Supplementary Note: Sequence changes in a helical minibinder against a helix-turn-helix domain

The site treated here poses a mixed chemical problem. Exposed aromatic rings and small alanines call for close apolar packing, yet basic side chains stand among them and call for acidic partners. A nearby loop offers backbone polar groups, and a lone acidic residue breaks the otherwise positive character of the surface. A binder has to satisfy all of these from the same few helical turns.

The target is a helix-turn-helix domain protein from Luteitalea pratensis; domains of this class commonly bind DNA. Everything below, structures and outcomes alike, is a computed and unverified prediction from a structural model, not a measurement.

Target sequence: MLDAGAPGLDLSRRFALSEAEAAQYLGMSRAWLKKARTARFRAAIDAPPFVQAGARRVVYRRRDLEDWVQAHVSKQC

Starting minibinder, 78 residues: SPQDEVLEATARAHEELKAKFPEGSPEFKRLKAAAQREFGRVVLRIAGMPRSRSYRRRARRLARRQARRFRRLLREAQ

Structure prediction before any mutation:
């Protein structure tokens, strides 16, 4: 079975990523992303941006994650 | 994990900033932005590391360096 779930390279075909897909794309764990969204850590960090898609469901927009990565890589000139 | 350490160190630095400065002050805004930039840079660098035999040592080194930079930022702000 062909798994086309490789993040980063196939993102042009996906508007929004699940938490698991975003974790894979960023090189983090799902647990880390969950922590990053909690009130304590959200207040402290520039967390990866997300959209609340339901009571217990979040999605990550591909473009927002790309912008987030660029903002933290490019500013280190 | 090293990425959890980075998250915790950033949260601790933020709590100390709030204790020292009004959130509307230019010092708070500047130092919060600097801490958030360092957080993102370090966590992404760790995320991009090959998961080789040296990964944990290298990642921990970056996390400890970040914690030291936060302590310096907070010290120089007083």
């Amino acid at each position: 079975m062909l798994d086309a779930g490789a993040p980063g390279l196939d993102l042009s075909r996906r508007f929004a990523l699940s938490e698991a897909e975003a974790a894979q794309y960023l090189g983090m764990s799902r647990a880390w992303l969950k922590k990053a969204r909690t009130a304590r850590f959200r207040a402290a960090i520039d967390a990866p941006p997300f959209v609340q898609a339901g009571a217990r469901r979040v999605v990550y927009r591909r473009r927002d994650l790309e912008d987030w990565v660029q903002a933290h890589v490019s500013k280190q000139c | 994990s090293p990425q959890d350490e980075v998250l915790e160190a950033t949260a601790r630095a933020h709590e100390e900033l709030k204790a020292k400065f009004p959130e509307g002050s230019p010092e708070f805004k500047r130092l919060k932005a600097a801490a958030q930039r360092e957080f993102g840079r370090v966590v992404l660098r760790i995320a991009g590391m090959p998961r080789s035999r040296s990964y944990r040592r290298r990642a921990r080194r970056l996390a400890r360096r970040q914690a030291r930079r936060f302590r310096r930022l907070l010290r120089e702000a007083q």

On the target, the aromatic residues are W32, F41 and W68, the basic ones K35, R40 and R42, and the acidic one D46; G27 and M28 lie in the loop. The binder uses two helices. In the starting model, helix 1 places Q3, D4, L7, E8, T10, A11, H14 and E15 at the interface, and helix 2 places Q36, R37, F39, V43, L44 and A47 there. Each trial changes the parent, meaning the best design so far, which at first is the starting design.

Trial 1. The swap is E8S/A47G. In the parent, E8 on helix 1 forms a salt bridge with the target's R40, and A47 on helix 2 packs against G27. The pair is disfavored by the calculation, so the parent stays. S8 makes only marginal contact with F41, G47 only marginal contact with G27, and the binder's E15 also loses its salt bridge with R40. Serine carries no charge to pair with R40, which probably contributes, though the share of each swap is unknown.

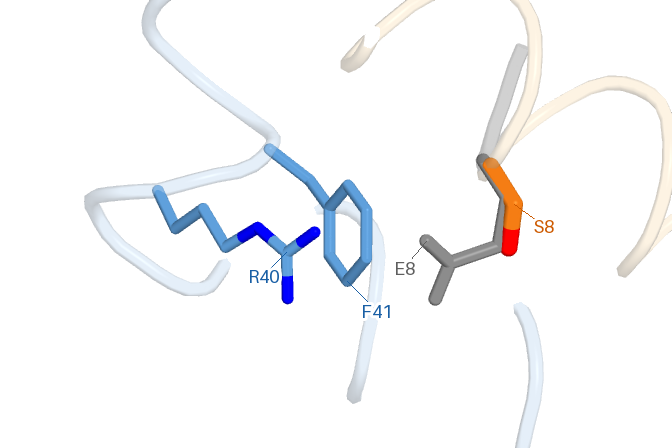
Close-up of E8S near the target's R40 and F41, with the old side chain gray, the new one orange and the target's residues blue. Each close-up shows one of several predicted models, with close polar atoms joined by dashes; the text goes by what most predictions agree on, which may be fewer bonds.

Trial 2. L7P/F39L changes both helices. L7 packs against W32, K35, F41 and I45 of the target, while F39 rests on W32 and I45. The double swap is predicted to bind far more weakly, and the parent is kept. The model no longer places the binder with confidence, so no new contacts can be read. Proline fits poorly inside a helix and leucine lacks an aromatic ring; either could be responsible.

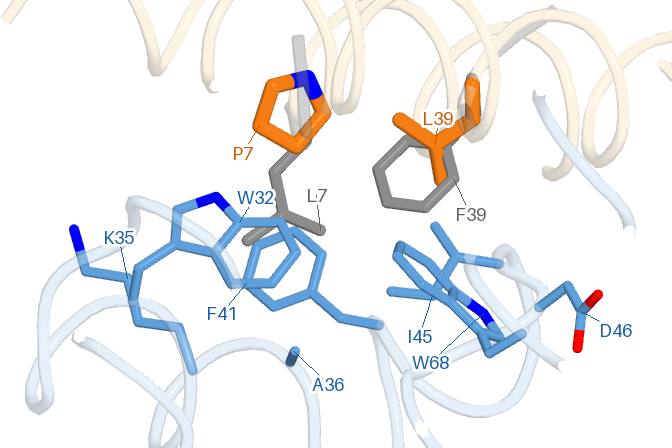
Close-up of L7P and F39L, laid onto the earlier design's pose, with W32, K35, A36, F41, I45, D46 and W68 of the target.

Trial 3. D4P acts alone, near the start of helix 1, where D4 forms a salt bridge with the target's K35. The calculation strongly disfavors it, and the parent is unchanged. The modelled complex has no dependable arrangement from which to read contacts. Proline cannot supply the negative charge that K35 meets in the parent, a likely part of the loss.

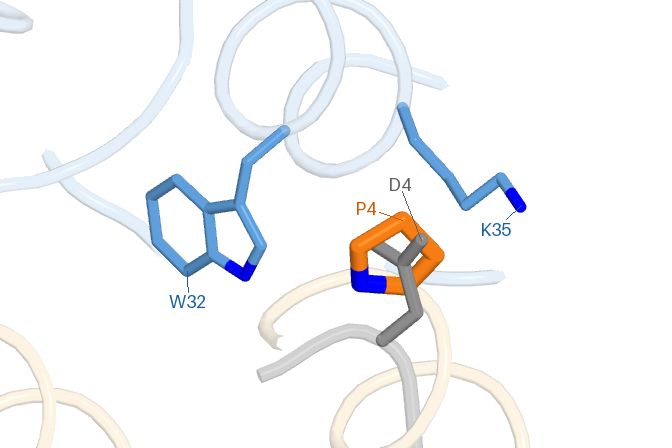
Close-up of D4P with W32 and K35 of the target.

Trial 4. Here Q3R is joined with A11Q, both on helix 1. The Q3 side chain hydrogen-bonds to the backbone of G27, its own backbone hydrogen-bonds to W32, and A11 packs on F41. The combination is predicted to bind much more weakly; the parent stands. Again the predicted pose is too uncertain to interpret. Both new side chains are larger than the old ones, so crowding is possible, but this trial cannot say at which position.

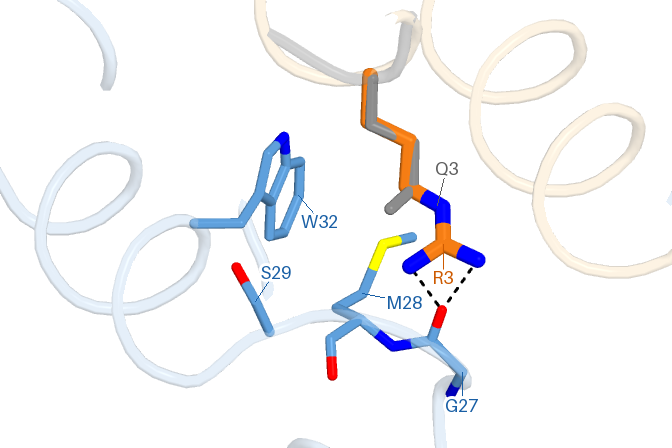
Close-up of Q3R with G27, M28, S29 and W32 of the target.

Trial 5. A11V enlarges the small helix 1 residue that packs on F41. This swap is disfavored by the calculation, and the parent remains in place. V11 in fact touches more of the target, reaching R40 and A44 as well as F41, while the binder's R37 loses its packing on K75. The added bulk may be more than this close-packed spot accepts.

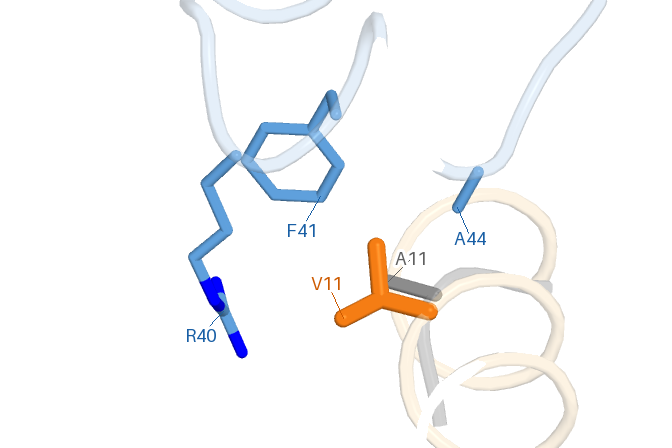
Close-up of A11V with R40, F41 and A44 of the target.

Trial 6. E8I/A11M puts two larger apolar side chains on helix 1, replacing the E8 salt bridge with R40 and the light packing of A11 on F41. It is predicted to bind more weakly than the parent, which is retained. M11 packs on R40 and F41, but I8 only grazes F41, and E15 also loses its salt bridge with R40. Isoleucine cannot answer the charge of R40, a plausible contributor in a trial that leaves the two swaps unseparated.

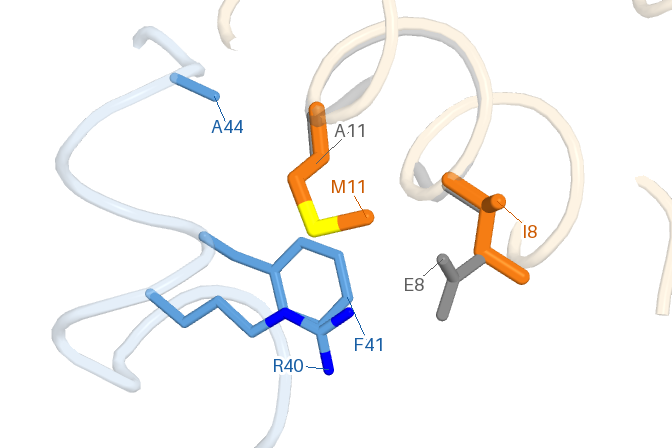
Close-up of A11M and E8I with R40, F41 and A44 of the target.

Trial 7. T10L/H14M also works on helix 1. T10 packs on I45; H14 packs on A43 and A44, and its side chain hydrogen-bonds to the backbone of A43. The outcome is a large predicted loss of binding, and the parent carries on. With no trustworthy placement of the binder, the new contacts stay unknown. Both replacements are apolar and give up polar groups, which may matter, but neither is tested alone.

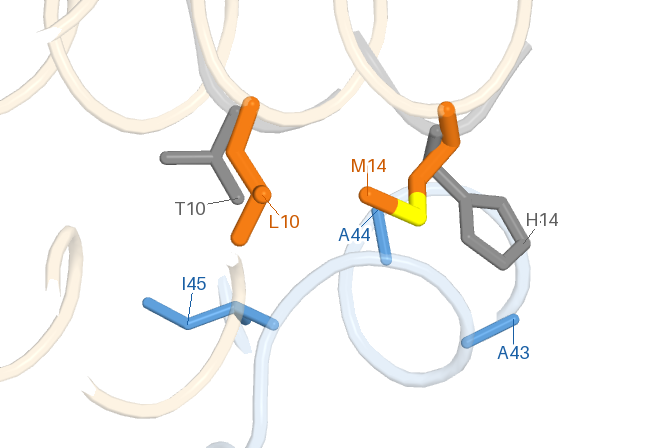
Close-up of T10L and H14M with A43, A44 and I45 of the target.

Trial 8. Q3R now stands by itself, at the residue whose side chain bonds to the backbone of G27 and whose backbone bonds to W32. The calculation disfavors it, and the parent keeps its glutamine. R3 preserves both hydrogen bonds and adds packing on M28 and W32, and A47 gains contact with M28. Farther away, E15 loses its salt bridge with R40 and R37 its packing on K75. The local contacts do not explain the result.

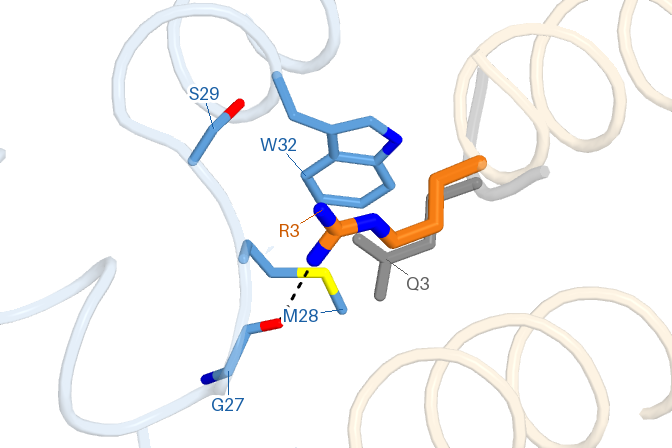
Close-up of Q3R as a lone swap, with G27, M28, S29 and W32 of the target.

Trial 9. F39Y adds a hydroxyl group to the helix 2 ring that packs on W32 and I45. It is predicted to bind far more weakly, leaving the parent as it was. Y39 still packs on both residues, but Q3 loses its hydrogen bonds to G27 and W32, and L7 its packing on W32. Q36 gains a hydrogen bond to the backbone of I45, and A47 touches M28. The extra polar group may suit this apolar pocket poorly.

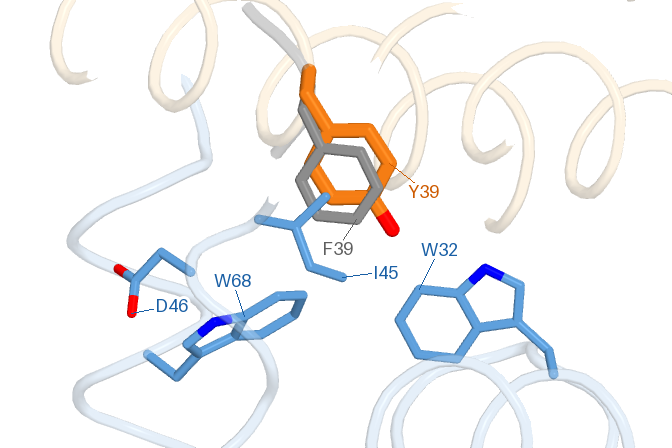
Close-up of F39Y with W32, I45, D46 and W68 of the target.

Trial 10. D4L/H14W replaces the partner of K35 and the histidine that packs on A43 and A44 while bonding to the backbone of A43. The pair is strongly disfavored by the calculation, so neither swap is carried forward. L4 packs on W32 and K35, and W14 still packs on both alanines without the hydrogen bond. E8 picks up a salt bridge with K35, whereas L44 loses V69 and R37 loses K75. Losing the acid at position 4 probably hurts, but the tryptophan's share is open.

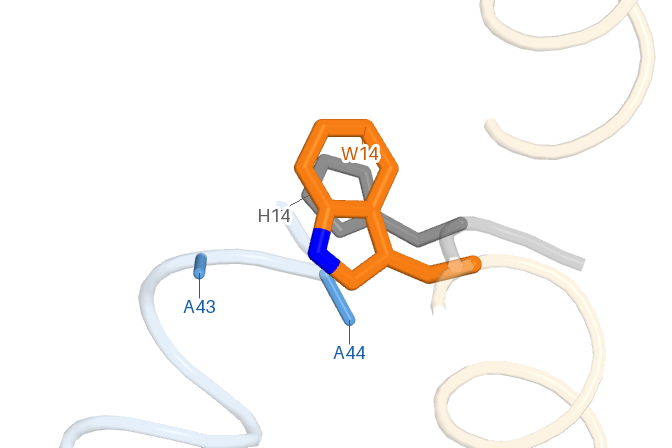
Close-up of H14W with A43 and A44 of the target.

Trial 11. Q3T/A11K shortens the residue that bonds to G27 and W32, and places a long basic side chain where A11 packs on F41. A large predicted weakening follows, and the parent persists. T3 packs on W32 without either hydrogen bond, K11 sits near the like-charged R40, and E15 loses its salt bridge with R40. T10 gains packing on A44, and R41 on H72 and K75. Repulsion between K11 and R40 is a likely factor, though not an isolated one.

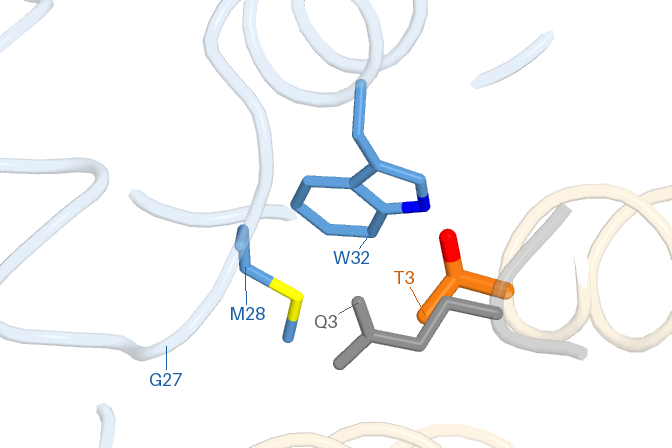
Close-up of Q3T with G27, M28 and W32 of the target.

Trial 12. K32M/A47S lies on helix 2, where K32 has slight contact with A43 and A47 packs on G27. The calculation finds essentially no change, and the parent is not replaced. M32 just reaches A44. S47 keeps its packing on G27 and adds side-chain hydrogen bonds to the backbone of L26 and G27. Those bonds bring no net predicted gain, perhaps because the polar hydroxyl must also give up water.

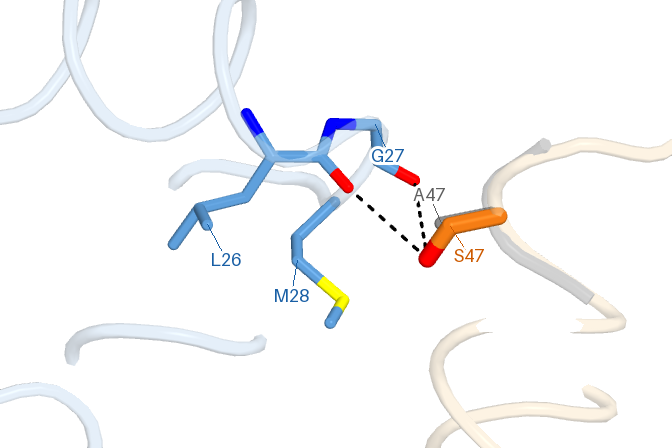
Close-up of A47S with L26, G27 and M28 of the target.

Trial 13. V43A trims a helix 2 side chain that packs on M28 and W32. It is favored by the calculation and becomes the new parent. A43 has only slight contact with M28. Q3 gains packing on M28 but loses its hydrogen bonds to G27 and W32, and L44 loses V69. These contacts do not account for the gain; relief of crowding by the smaller side chain is one possibility.

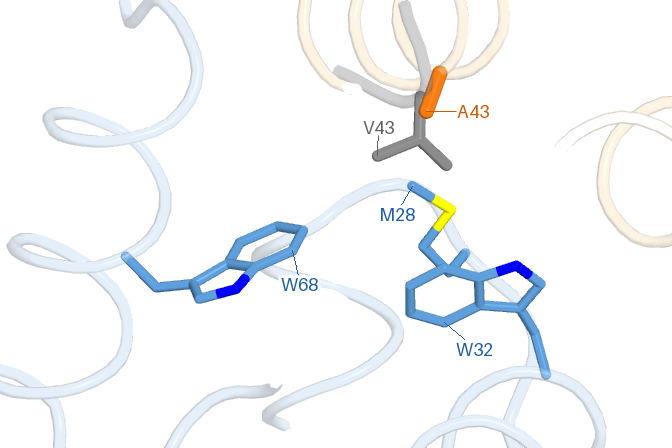
Close-up of V43A with M28, W32 and W68 of the target.

Trial 14. V42A is made next to the alanine now carried at position 43. V42 has no steady contact with the target. The swap is predicted to bind more weakly, and the parent keeps V42. A42 has no steady contact either, so the interface offers no explanation.

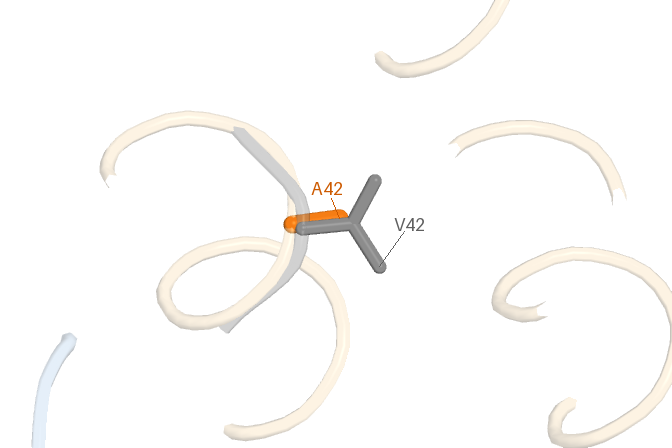
Close-up of V42A, where no target residue is close enough to be drawn.

Trial 15. D4N exchanges the acid that pairs with K35 for its neutral amide, nearly the same in size. The calculation strongly disfavors it, and D4 remains in the parent. N4 still hydrogen-bonds to K35, and T10, Q36 and R41 gain contacts with A44, the I45 backbone and H72. Salt bridges from E15 to R40 and from K32 to D46 disappear, as does A11's packing on R40. The missing negative charge is the likeliest local cause.

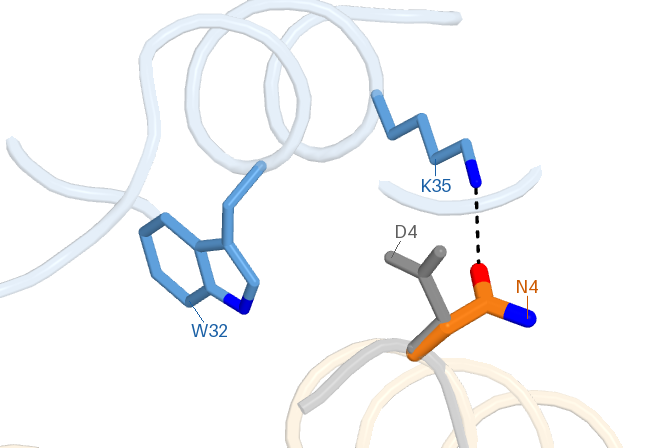
Close-up of D4N with W32 and K35 of the target.

Trial 16. T10A/Q36R touches both helices. T10 packs on I45; Q36 also packs there, and its side chain hydrogen-bonds to D46 and to the backbone of A44. The pair is favored by the calculation and becomes the new parent. A10 packs on A44. R36 forms a salt bridge with D46, a side-chain hydrogen bond to the backbone of R42, a backbone-to-backbone bond with D46, and packing on A43, A44 and I45. Q3 regains W32, although E15 loses R40. Opposite charges at R36 and D46 probably help, but T10A's part is not isolated.

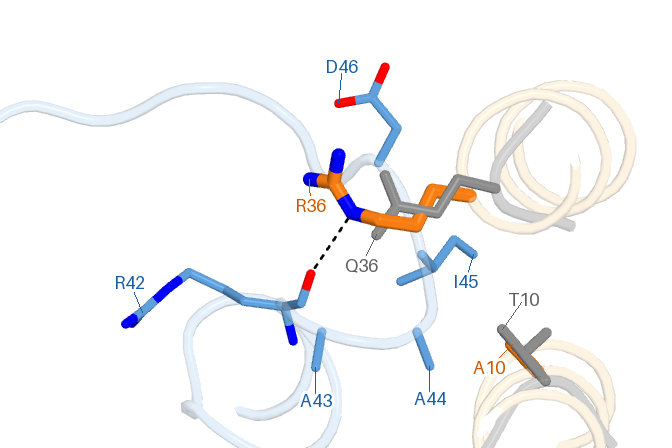
Close-up of Q36R and T10A, with the old binder laid onto the new pose, and R42, A43, A44, I45 and D46 of the target.

The best design overall is therefore the starting sequence with T10A/Q36R/V43A, predicted to bind far more tightly than the start, in a confidently modelled pose.

Final sequence: SPQDEVLEAAARAHEELKAKFPEGSPEFKRLKAAARREFGRVALRIAGMPRSRSYRRRARRLARRQARRFRRLLREAQ

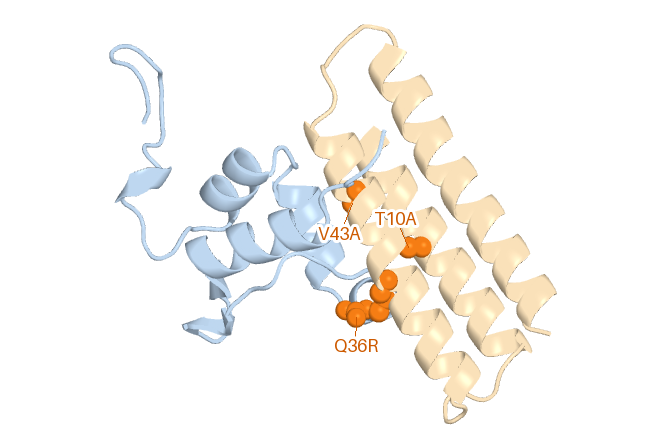
The whole final complex, with the target pale blue, the binder pale orange and the side chains that differ from the start shown as orange spheres.

What this target wants from a binder, as far as the predictions favor anything, is charge in the right places and restraint in size elsewhere. Position 4 needs an acid facing K35: proline and asparagine each fare far worse alone, as does leucine alongside H14W. An acid at position 8 facing R40 is also favored, though its replacements were tried only in pairs. Position 36 appears to suit a basic residue that meets D46, with the credit shared with T10A.

Apolar contact comes chiefly from L7, F39 and L44. At position 39 the plain phenylalanine ring is favored over tyrosine; leucine there, and proline at position 7, failed only together. Position 11 should stay small, since valine alone is disfavored and larger residues do no better in pairs. Alanine is favored at position 43, and acceptable at position 10 in the final pair. Position 47 tolerates alanine, or serine when paired with K32M.

Glutamine at position 3 is favored over arginine, and histidine at position 14 remains the safer choice, though its alternatives were never tested alone. V42 is worth keeping despite touching nothing on the target. The predictions advise against losing acids opposite K35 and R40, adding a basic residue near R40, and adding bulk beside F41. They also caution that extra contacts or hydrogen bonds do not by themselves mean tighter predicted binding.